Biochemist: The target is a DUF4019 domain-containing protein from Lysobacter: MPGMNISHDAVPHVAALIRAAFRLLEEIDNGRMLDIWERASESARRMVPPQEVATAIVPFRESQGALVSRDWVGARRDPAEPQYLRLTFQSRFAGWVGEEMVTLEQEADGIWRLAGYGVLPADALDA

The starting minibinder is: MRYVAVVVFRLRNRNRRGGRRVGYKFIEVSPSDDDEVIRRKLRRVRRRVRRAGYRIVGIFVARSDADREEVAREVERVRRRRA

Computed backbone of the complex, before any changes:
């Protein structure tokens, strides 16, 4: 399967996490990034206080414009760090195409929470 | 146990020569660092990145060298797709 980075043994569990990531991304699309960050993992909130999210990430995401389409294209989990899942999406925004990366972290209570977000623009948009 | 923030950034001015279009920096944070120390570390990186002509586009938490290198490899993959 081209583009797949995850074991098939984990498919049902990962599928639920992919759906959760889509819901998080939908809230980000609707301007609720700070609300979502308040529910991020403890380590993520400590590492990136809400003020830094507001200063750096929110204006950038808003500059991408409205979502046109989003496709899940990859999942990565290092067996040595099973508490992390990194999801990659191919996303088209108004006038802009890029890859979104979402990191989920399983905390000690067993719940998977947001631990990272970013958009990596496709280089074709800079040509 | 130390945590590492991976700060991902892209060039703000696409016409500027000599700069990478996408890059990253690591910020090591001790579990004992209080919120102000963490804010100061982030603020310093943000200022340096912006002064060099970049904009922050992502922040990711990592616990190990392997995890931070995985984020770096993904950034490098995106950078190389222009070839």
């Amino acid at each position: 399967m081209p583009g797949m980075n995850i074991s098939h043994d984990a498919v049902p569990h990962v599928a639920a996490l992919i759906r959760a990531a889509f819901r998080l991304l939908e809230e980000i699309d609707n301007g609720r990034m700070l609300d979502i960050w308040e529910r991020a993992s403890e380590s993520a909130r400590r590492m990136v206080p809400p003020q830094e999210v507001a200063t750096a990430i929110v204006p950038f995401r808003e500059s991408q414009g409205a979502l046109v389409s989003r496709d899940w294209v990859g999942a990565r989990r290092d067996p040595a760090e099973p508490q992390y899942l990194r999801l990659t999406f191919q996303s088209r925004f108004a006038g802009w195409v890029g890859e979104e990366m979402v990191t989920l972290e399983q905390e000690a209570d067993g719940i998977w929470r947001l631990a990272g977000y970013g958009v990596l623009p496709a280089d074709a948009l800079d040509a | 146990m130390r945590y590492v923030a991976v700060v991902v950034f892209r060039l703000r001015n696409r016409n500027r020569r000599g700069g990478r279009r996408v890059g990253y920096k690591f910020i090591e944070v001790s579990p004992s660092d209080d919120d102000e120390v963490i804010r100061r570390k982030l603020r310093r990186v943000r200022r340096r990145v912006r002064r060099a002509g970049y904009r922050i586009v992502g922040i990711f938490v990592a616990r190990s060298d392997a995890d931070r290198e995985e984020v770096a490899r993904e950034v490098e993959r995106v950078r190389r797709r222009r070839a």

Structural biologist: Every structure and outcome here is a computer prediction, with nothing measured in the lab.

Biochemist: Take the binder swaps R46E and G58S. Our R46, in helix 1, forms a salt bridge with target E52 and rests on T55. Our G58, in strand 3, grazes target I57, Y117 and G118. Would this design improve on the starting parent sequence?

Structural biologist: No, it's a predicted setback, with no reliable binding pose. Glutamate could repel target E52, and serine may crowd a spot where only glycine fits, but their effects can't be separated.

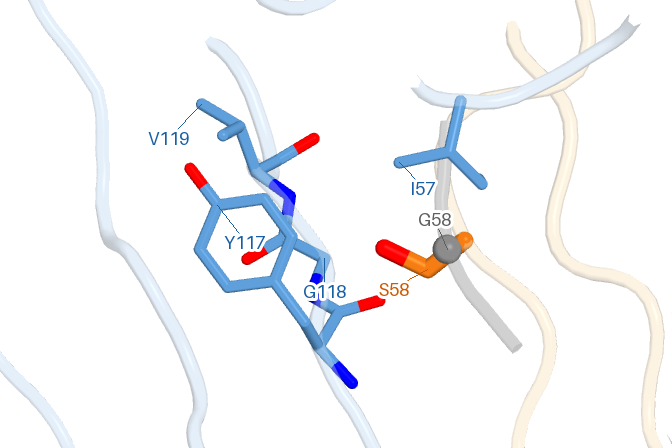
G58S overlaid on the parent's pose near target I57, Y117 and G118, with the old side chain gray, the new one orange and target residues blue. These views use one predicted model apiece and draw its polar contacts as dashes; the text goes by what most predictions agree on, which may be fewer bonds.

Biochemist: What happens to binding with E70D and R82A? In our helix 2, E70 pairs with target R76 but lies near the like-charged D78, while R82 leans on target D123.

Structural biologist: It likely goes down, and the binder can't be placed with confidence. Aspartate keeps the charge with less reach, while alanine removes a positive side chain beside an acid. Either could matter.

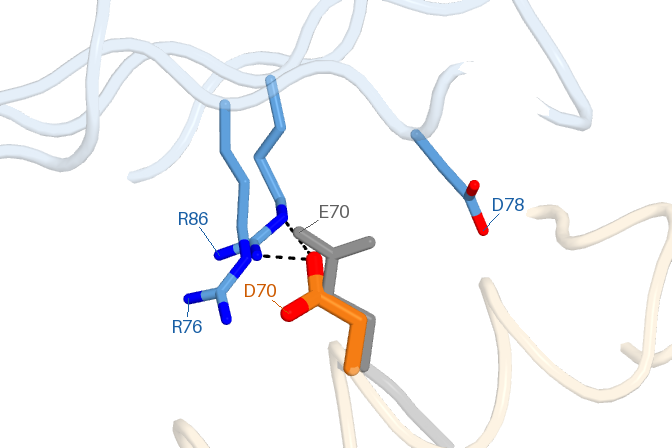
E70D with target R76, D78 and R86.

Biochemist: Our loop residue D33 hydrogen-bonds through its backbone to target R46, strand residue I56 touches target A56, and loop residue R63 lies against target Y84. Is the D33V, I56F, R63Q design a poorer binder?

Structural biologist: Yes, poorer by prediction, with no dependable pose. Phenylalanine might be too bulky, or the two lost charges might matter, but there are no contacts to settle it.

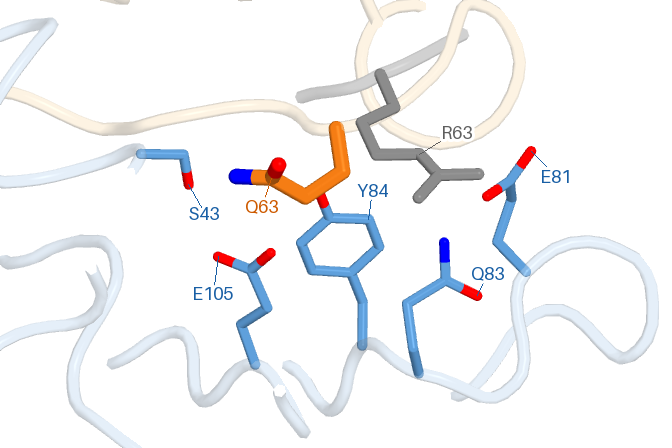
R63Q overlaid on the parent's pose near target S43, Y84 and E105.

Biochemist: Would V4A with L42E improve our hit? V4, in strand 1, just brushes target M47, and L42, in helix 1, sits against target E52.

Structural biologist: No, a computed setback, and the docking is uncertain. Replacing leucine with an acid beside target E52 plausibly causes repulsion, though the smaller alanine could also loosen the binder's packing.

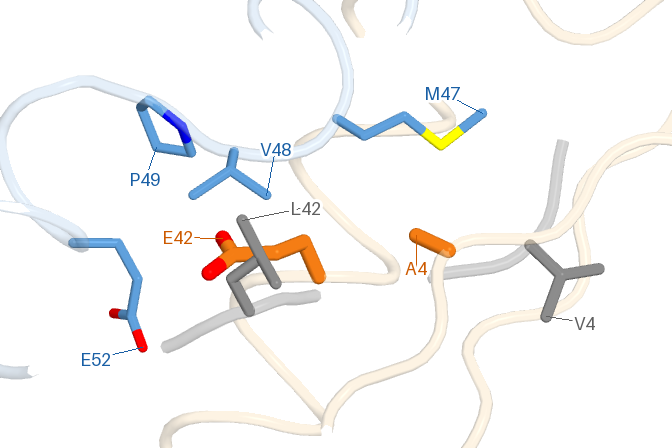
L42E and V4A with target M47, V48, P49 and E52.

Biochemist: What about binding with G58D and E70D? The glycine skims target I57, Y117 and G118, and the glutamate pairs with target R76.

Structural biologist: It likely drops, with no trustworthy pose. Both swaps repeat positions from earlier losses, so neither is isolated. My guess is that a charged side chain fits badly where our strand meets the target's.

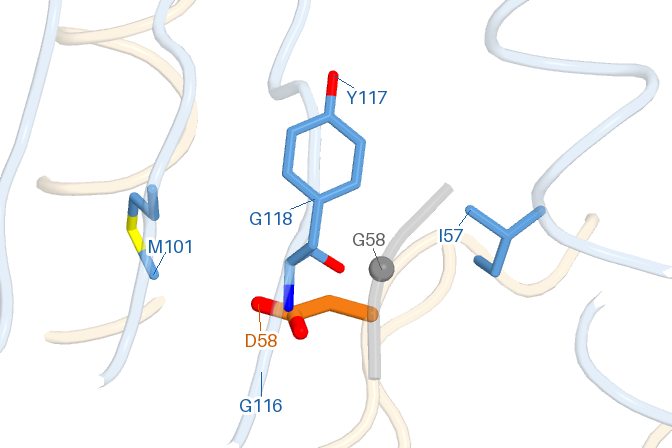
G58D overlaid on the parent's pose near target I57, Y117 and G118.

Biochemist: In our strand 3, I59 contacts target V48 and I57, and V61 contacts target S43, A44 and M47. Their backbones hydrogen-bond to target Y117 and A115, respectively. Is the I59F, V61I design a poorer binder?

Structural biologist: No, it's predicted to be far better, and it becomes the parent sequence. Both backbone bonds survive. F59 also reaches target V53, while I61 keeps A44 and M47 but leaves S43. Our R2 and V4 settle onto target M47 as our Y3 lets go. The larger side chains probably fill this hydrophobic patch more completely, though the credit belongs to the pair.

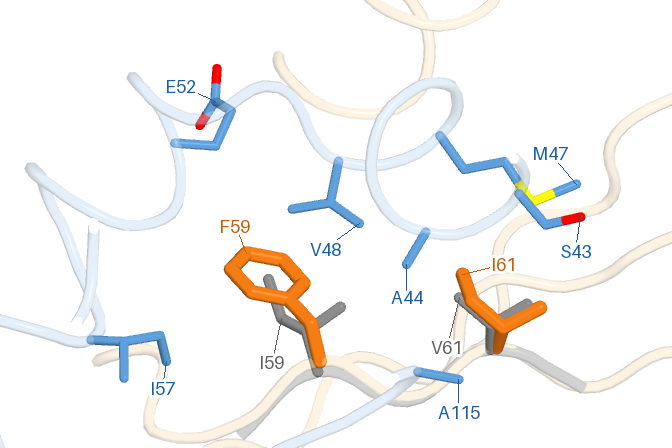
I59F and V61I with target A44, M47, V48 and I57.

Biochemist: Would F9R and I61P improve on that? F9, in strand 1, lies on target F60 and P121. I61 touches target A44 and M47 and has that backbone bond to A115.

Structural biologist: No, it's a lateral change in the prediction, so the parent stays. The pose shifts, and R9 finds no stable partner. Proline, lacking a backbone NH, loses the bond and rests on target Y84, T103 and A115. New contacts from our M1 and Y3 may offset the losses.

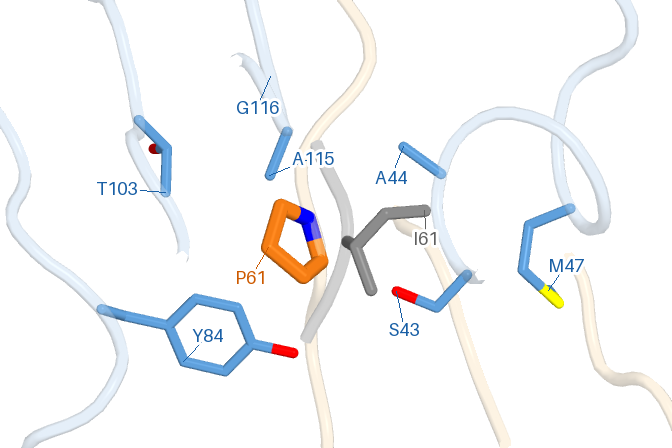
I61P with target A44, M47, Y84, T103 and A115.

Biochemist: What do A62Y and V71I do to binding? A62, in strand 3, has no consistent target contact, and V71, in helix 2, only grazes target R86.

Structural biologist: It likely falls sharply, and no convincing pose emerges. The old contacts don't explain that. Perhaps the added bulk disturbs how our strand and helix pack together.

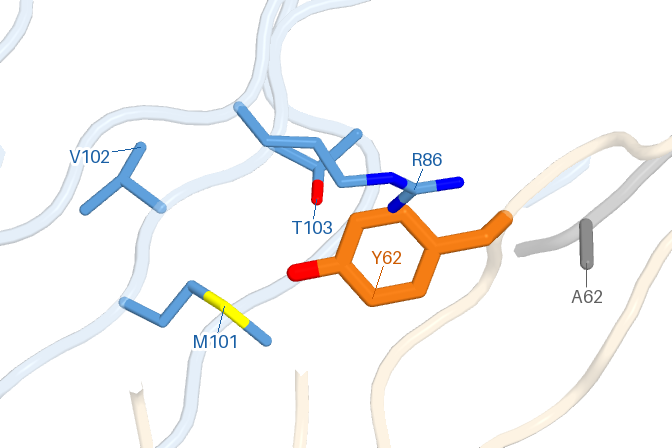
A62Y overlaid on the parent's pose near target R86, M101 and T103.

Biochemist: Is a design with F9R, R47E and A62Y a poorer binder? Of the old residues, only F9 steadily touches the target, at F60 and P121. Our R47 is in helix 1.

Structural biologist: Yes, much poorer as modelled, with its placement unresolved. F9R was tolerated alongside I61P, whereas A62Y appears in two large losses. That makes tyrosine the suspect, without clearing R47E.

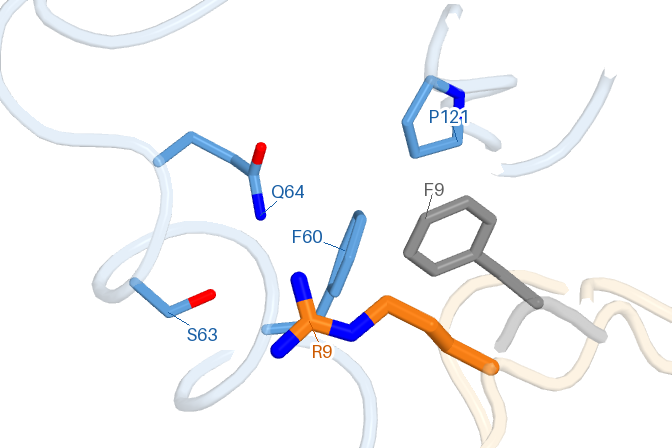
F9R with target F60, Q64 and P121.

Biochemist: Would R2W, V22L and I61P improve our hit? All sit in strands, with R2 on target M47, V22 on target P121, and I61 on target A44 and M47, bonded to A115.

Structural biologist: Yes, a predicted improvement, and this is the new parent sequence. W2 stays on target M47, and L22 moves to target L120. P61 keeps A44 and M47 despite losing the backbone bond. Our R21 and P31 gain backbone bonds to target D123 and R46, respectively. Tryptophan and leucine may cover those hydrophobic partners better, but no single swap can claim the gain.

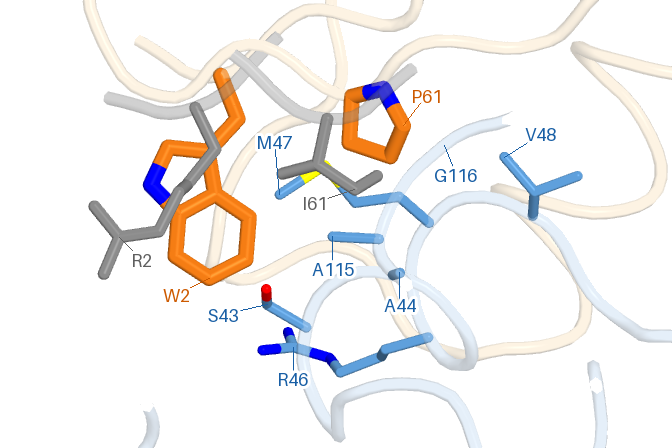
I61P and R2W with target A44, R46, M47 and A115.

Biochemist: What happens with F9L and S32T? Our F9 now touches target F60, W96 and P121, while loop residue S32 has no lasting contact.

Structural biologist: Binding likely stays put, and so does the parent. L9 keeps target F60 and P121 but loses W96, and T32 brushes target R46. An aromatic ring seems dispensable at position 9.

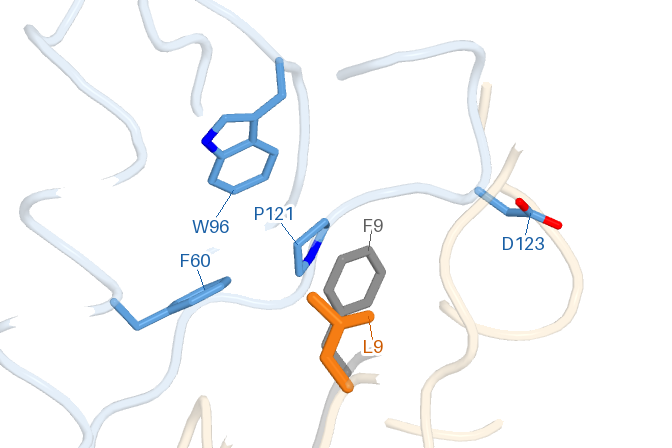
F9L with target F60, W96 and P121.

Biochemist: Is the L11V, G58D design a poorer binder? Our loop residue L11 rests on target W96, and G58 still skims target I57, Y117 and G118.

Structural biologist: Yes, far poorer by prediction, with no credible pose. Every design replacing G58 has lost ground, which suggests little room there, although each carried another swap.

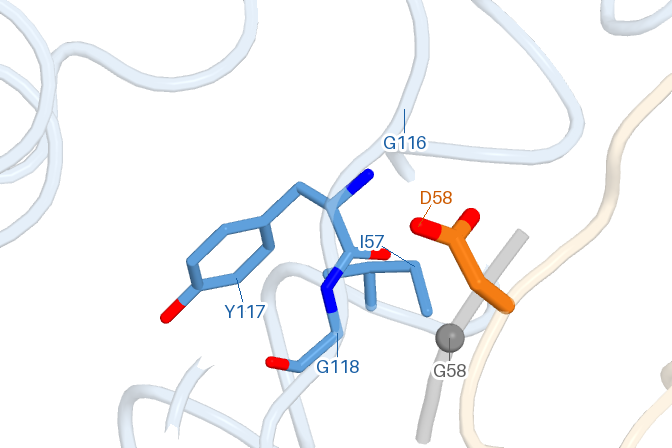
G58D overlaid on the parent's pose near target I57, Y117 and G118.

Biochemist: Would D67W, R77W and R80V in helix 2 be an improvement? D67 pairs with target R86 near the like-charged E81, R77 pairs with target E99, and R80 has no regular partner.

Structural biologist: No, a computed lateral change, so we keep the parent. W67 spreads over target D78, Y84, R86 and T103, W77 hardly reaches E99, and V80 stays clear. The added packing may balance the lost salt bridges.

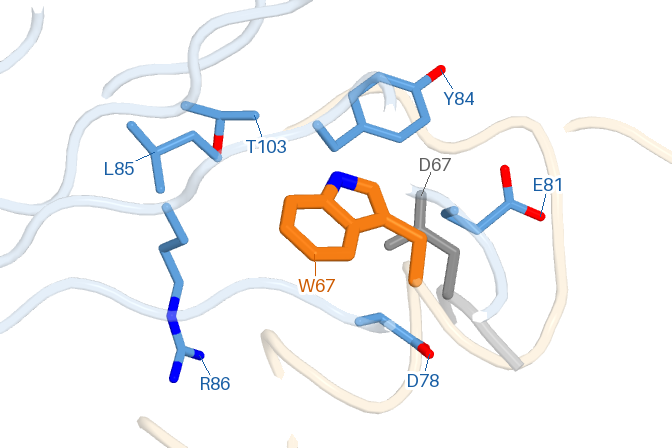
D67W with target D78, Y84, R86 and T103.

Biochemist: How does binding respond to L11I and E74L? L11 touches target W96. E74, in helix 2, pairs with target R76 and lies against M101.

Structural biologist: It likely holds steady, leaving the parent in place. I11 loses target W96, and L74 keeps M101 without the salt bridge. Neither lost contact looks essential, though new ones from our P61 may compensate.

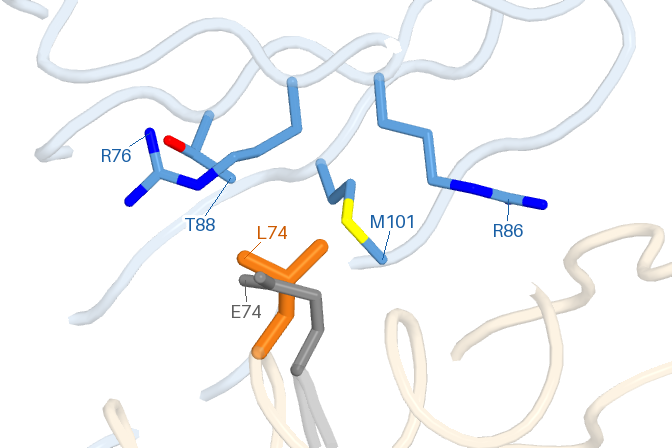
E74L with target R76, R86 and M101.

Biochemist: Is the R21Y, L42Y, V57W design a poorer binder? Our loop residue R21 has a backbone bond to target D123, and L42 touches target E52. Our V57, in strand 3, contacts target F60 and V119, pairing backbones with the latter.

Structural biologist: Yes, it's expected to be much poorer. Y21 loses its contact, though Y42 adds target V48, and W57 reaches W96 and P121 while keeping its backbone bond. Meanwhile our W2, V4 and F9 lose target M47, V48 and F60, respectively. The big rings may be displacing useful packing.

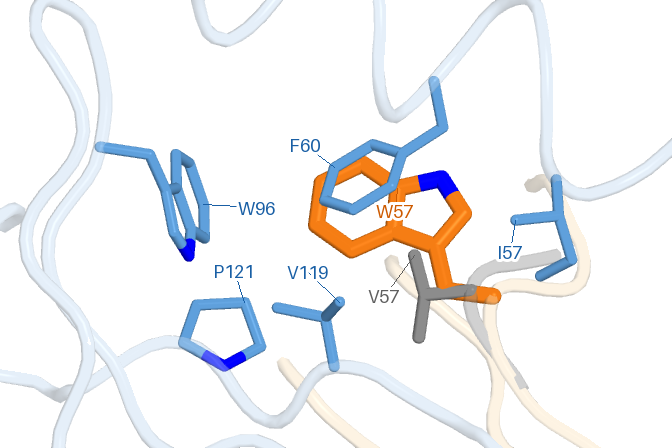
V57W with target F60, W96, V119 and P121.

Biochemist: Would E70D with R81E improve our hit? In helix 2, E70 now lies against target R86 near D78, and R81 only brushes target E99.

Structural biologist: Yes, a predicted improvement, giving a new parent sequence. D70 forms salt bridges with both target R76 and R86, so the shorter acid may fit better here. E81 sits near the like-charged E99, which offers no obvious benefit. E70D also appeared in two losses, so any advantage probably depends on the surrounding sequence.

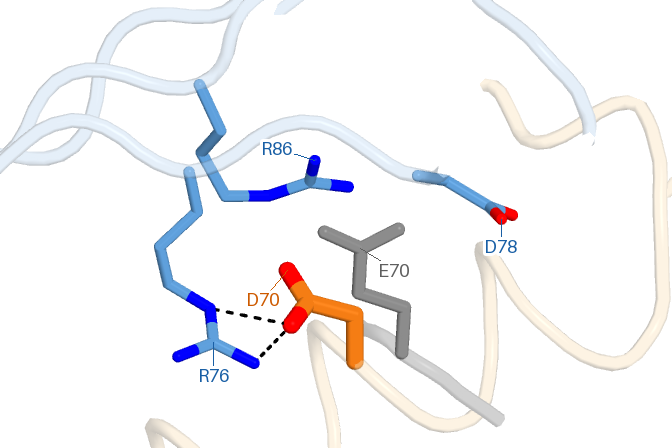
E70D with target R76, D78 and R86.

Biochemist: What happens to binding with I56Y, R63F and E74L? I56 touches target A56. R63 now hydrogen-bonds to target S43 and Y84 and pairs with E105. E74 contacts target R76 and M101, close to E99.

Structural biologist: It likely drops a long way. Y56 keeps target A56, F63 lies on M47 and Y84 without the polar bonds, and L74 touches M101 and L120. Our F59 also loses target V53. Since E74L was tolerated before, I suspect the lost arginine network or the bulk at 56.

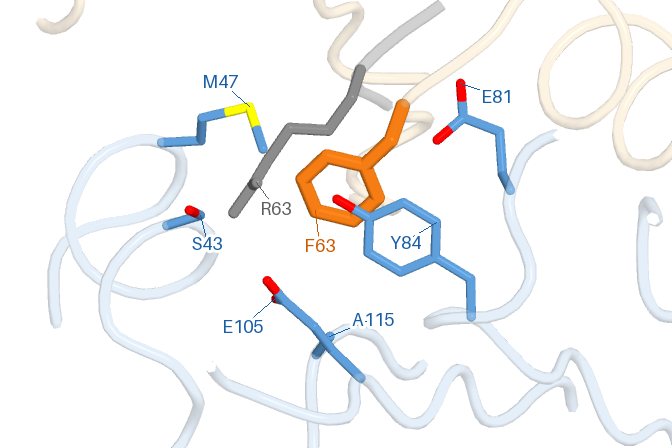
R63F with target S43, M47, Y84 and E105.

Biochemist: Is the L11V, I38V, V75R design a poorer binder? L11 now grazes target F60, I38 in helix 1 rests on target M47, and V75 in helix 2 brushes target L120.

Structural biologist: Yes, far poorer in the prediction. V38 keeps target M47, while V11 and R75 make no stable contact. Our F9, R63 and D67 each lose a contact too. Such small direct changes explain little, so the binder's own packing may be disturbed.

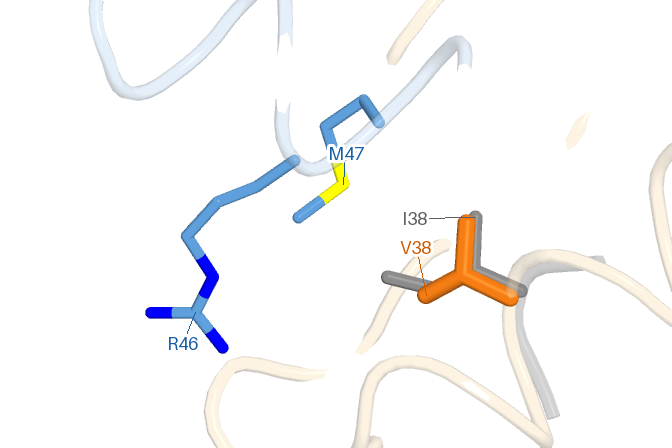
I38V with target R46 and M47.

Biochemist: Would R39E, R46A and F59Y be an improvement? In helix 1, R39 lies on target P49, and our R46 contacts target E52 and T55. F59 nestles among target V48, E52, V53, A56 and I57.

Structural biologist: No, a modelled setback. E39 sits near the like-charged target E52, and A46 loses both contacts. Y59 keeps its backbone bond but loses target V53 and A56. Both charge repulsion and a hydroxyl in a hydrophobic pocket could contribute.

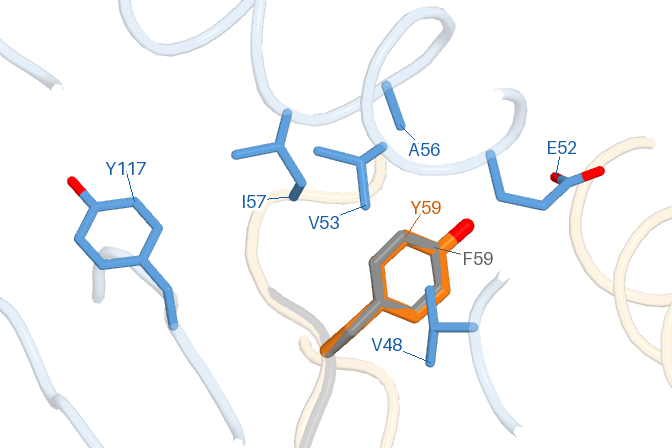
F59Y with target V48, E52, V53, A56 and I57.

Biochemist: Which design comes out best overall?

Structural biologist: The one carrying R2W, V22L, I59F, V61P, E70D and R81E. It has a confident computed interface and is predicted to bind far better than the start: MWYVAVVVFRLRNRNRRGGRRLGYKFIEVSPSDDDEVIRRKLRRVRRRVRRAGYRIVGFFPARSDADREDVAREVERVRRERA

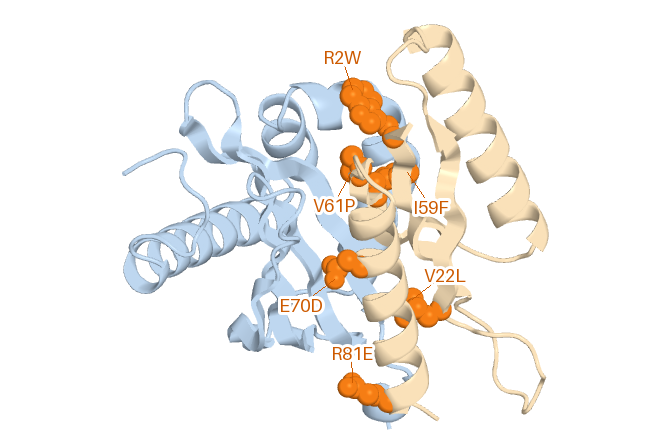
The final complex, with the target pale blue, the binder pale orange and side chains that differ from the start as orange spheres.

Biochemist: So what does this target want from a binder?

Structural biologist: The predictions favor a strand that pairs with the target's, through backbone bonds from our V57 and F59 to target V119 and Y117. They favor glycine at 58 and phenylalanine at 59, filling the pocket of target V48, V53 and I57, with our F60 lying on target M101. Hydrophobic side chains at our positions 2, 4, 38 and 61 cover target M47, and isoleucine and proline both suit 61.

Around that core, they favor matched charges: our R46 against target E52, our R63 toward target E105, and an aspartate at 70 between target R76 and R86. Binder positions 9, 67, 74 and 77 look more forgiving.

They argue against replacing G58, putting large rings at our 56, 57 or 62, and placing acids in helix 1 near target E52. Every design combined several swaps, so each of these preferences remains an inference.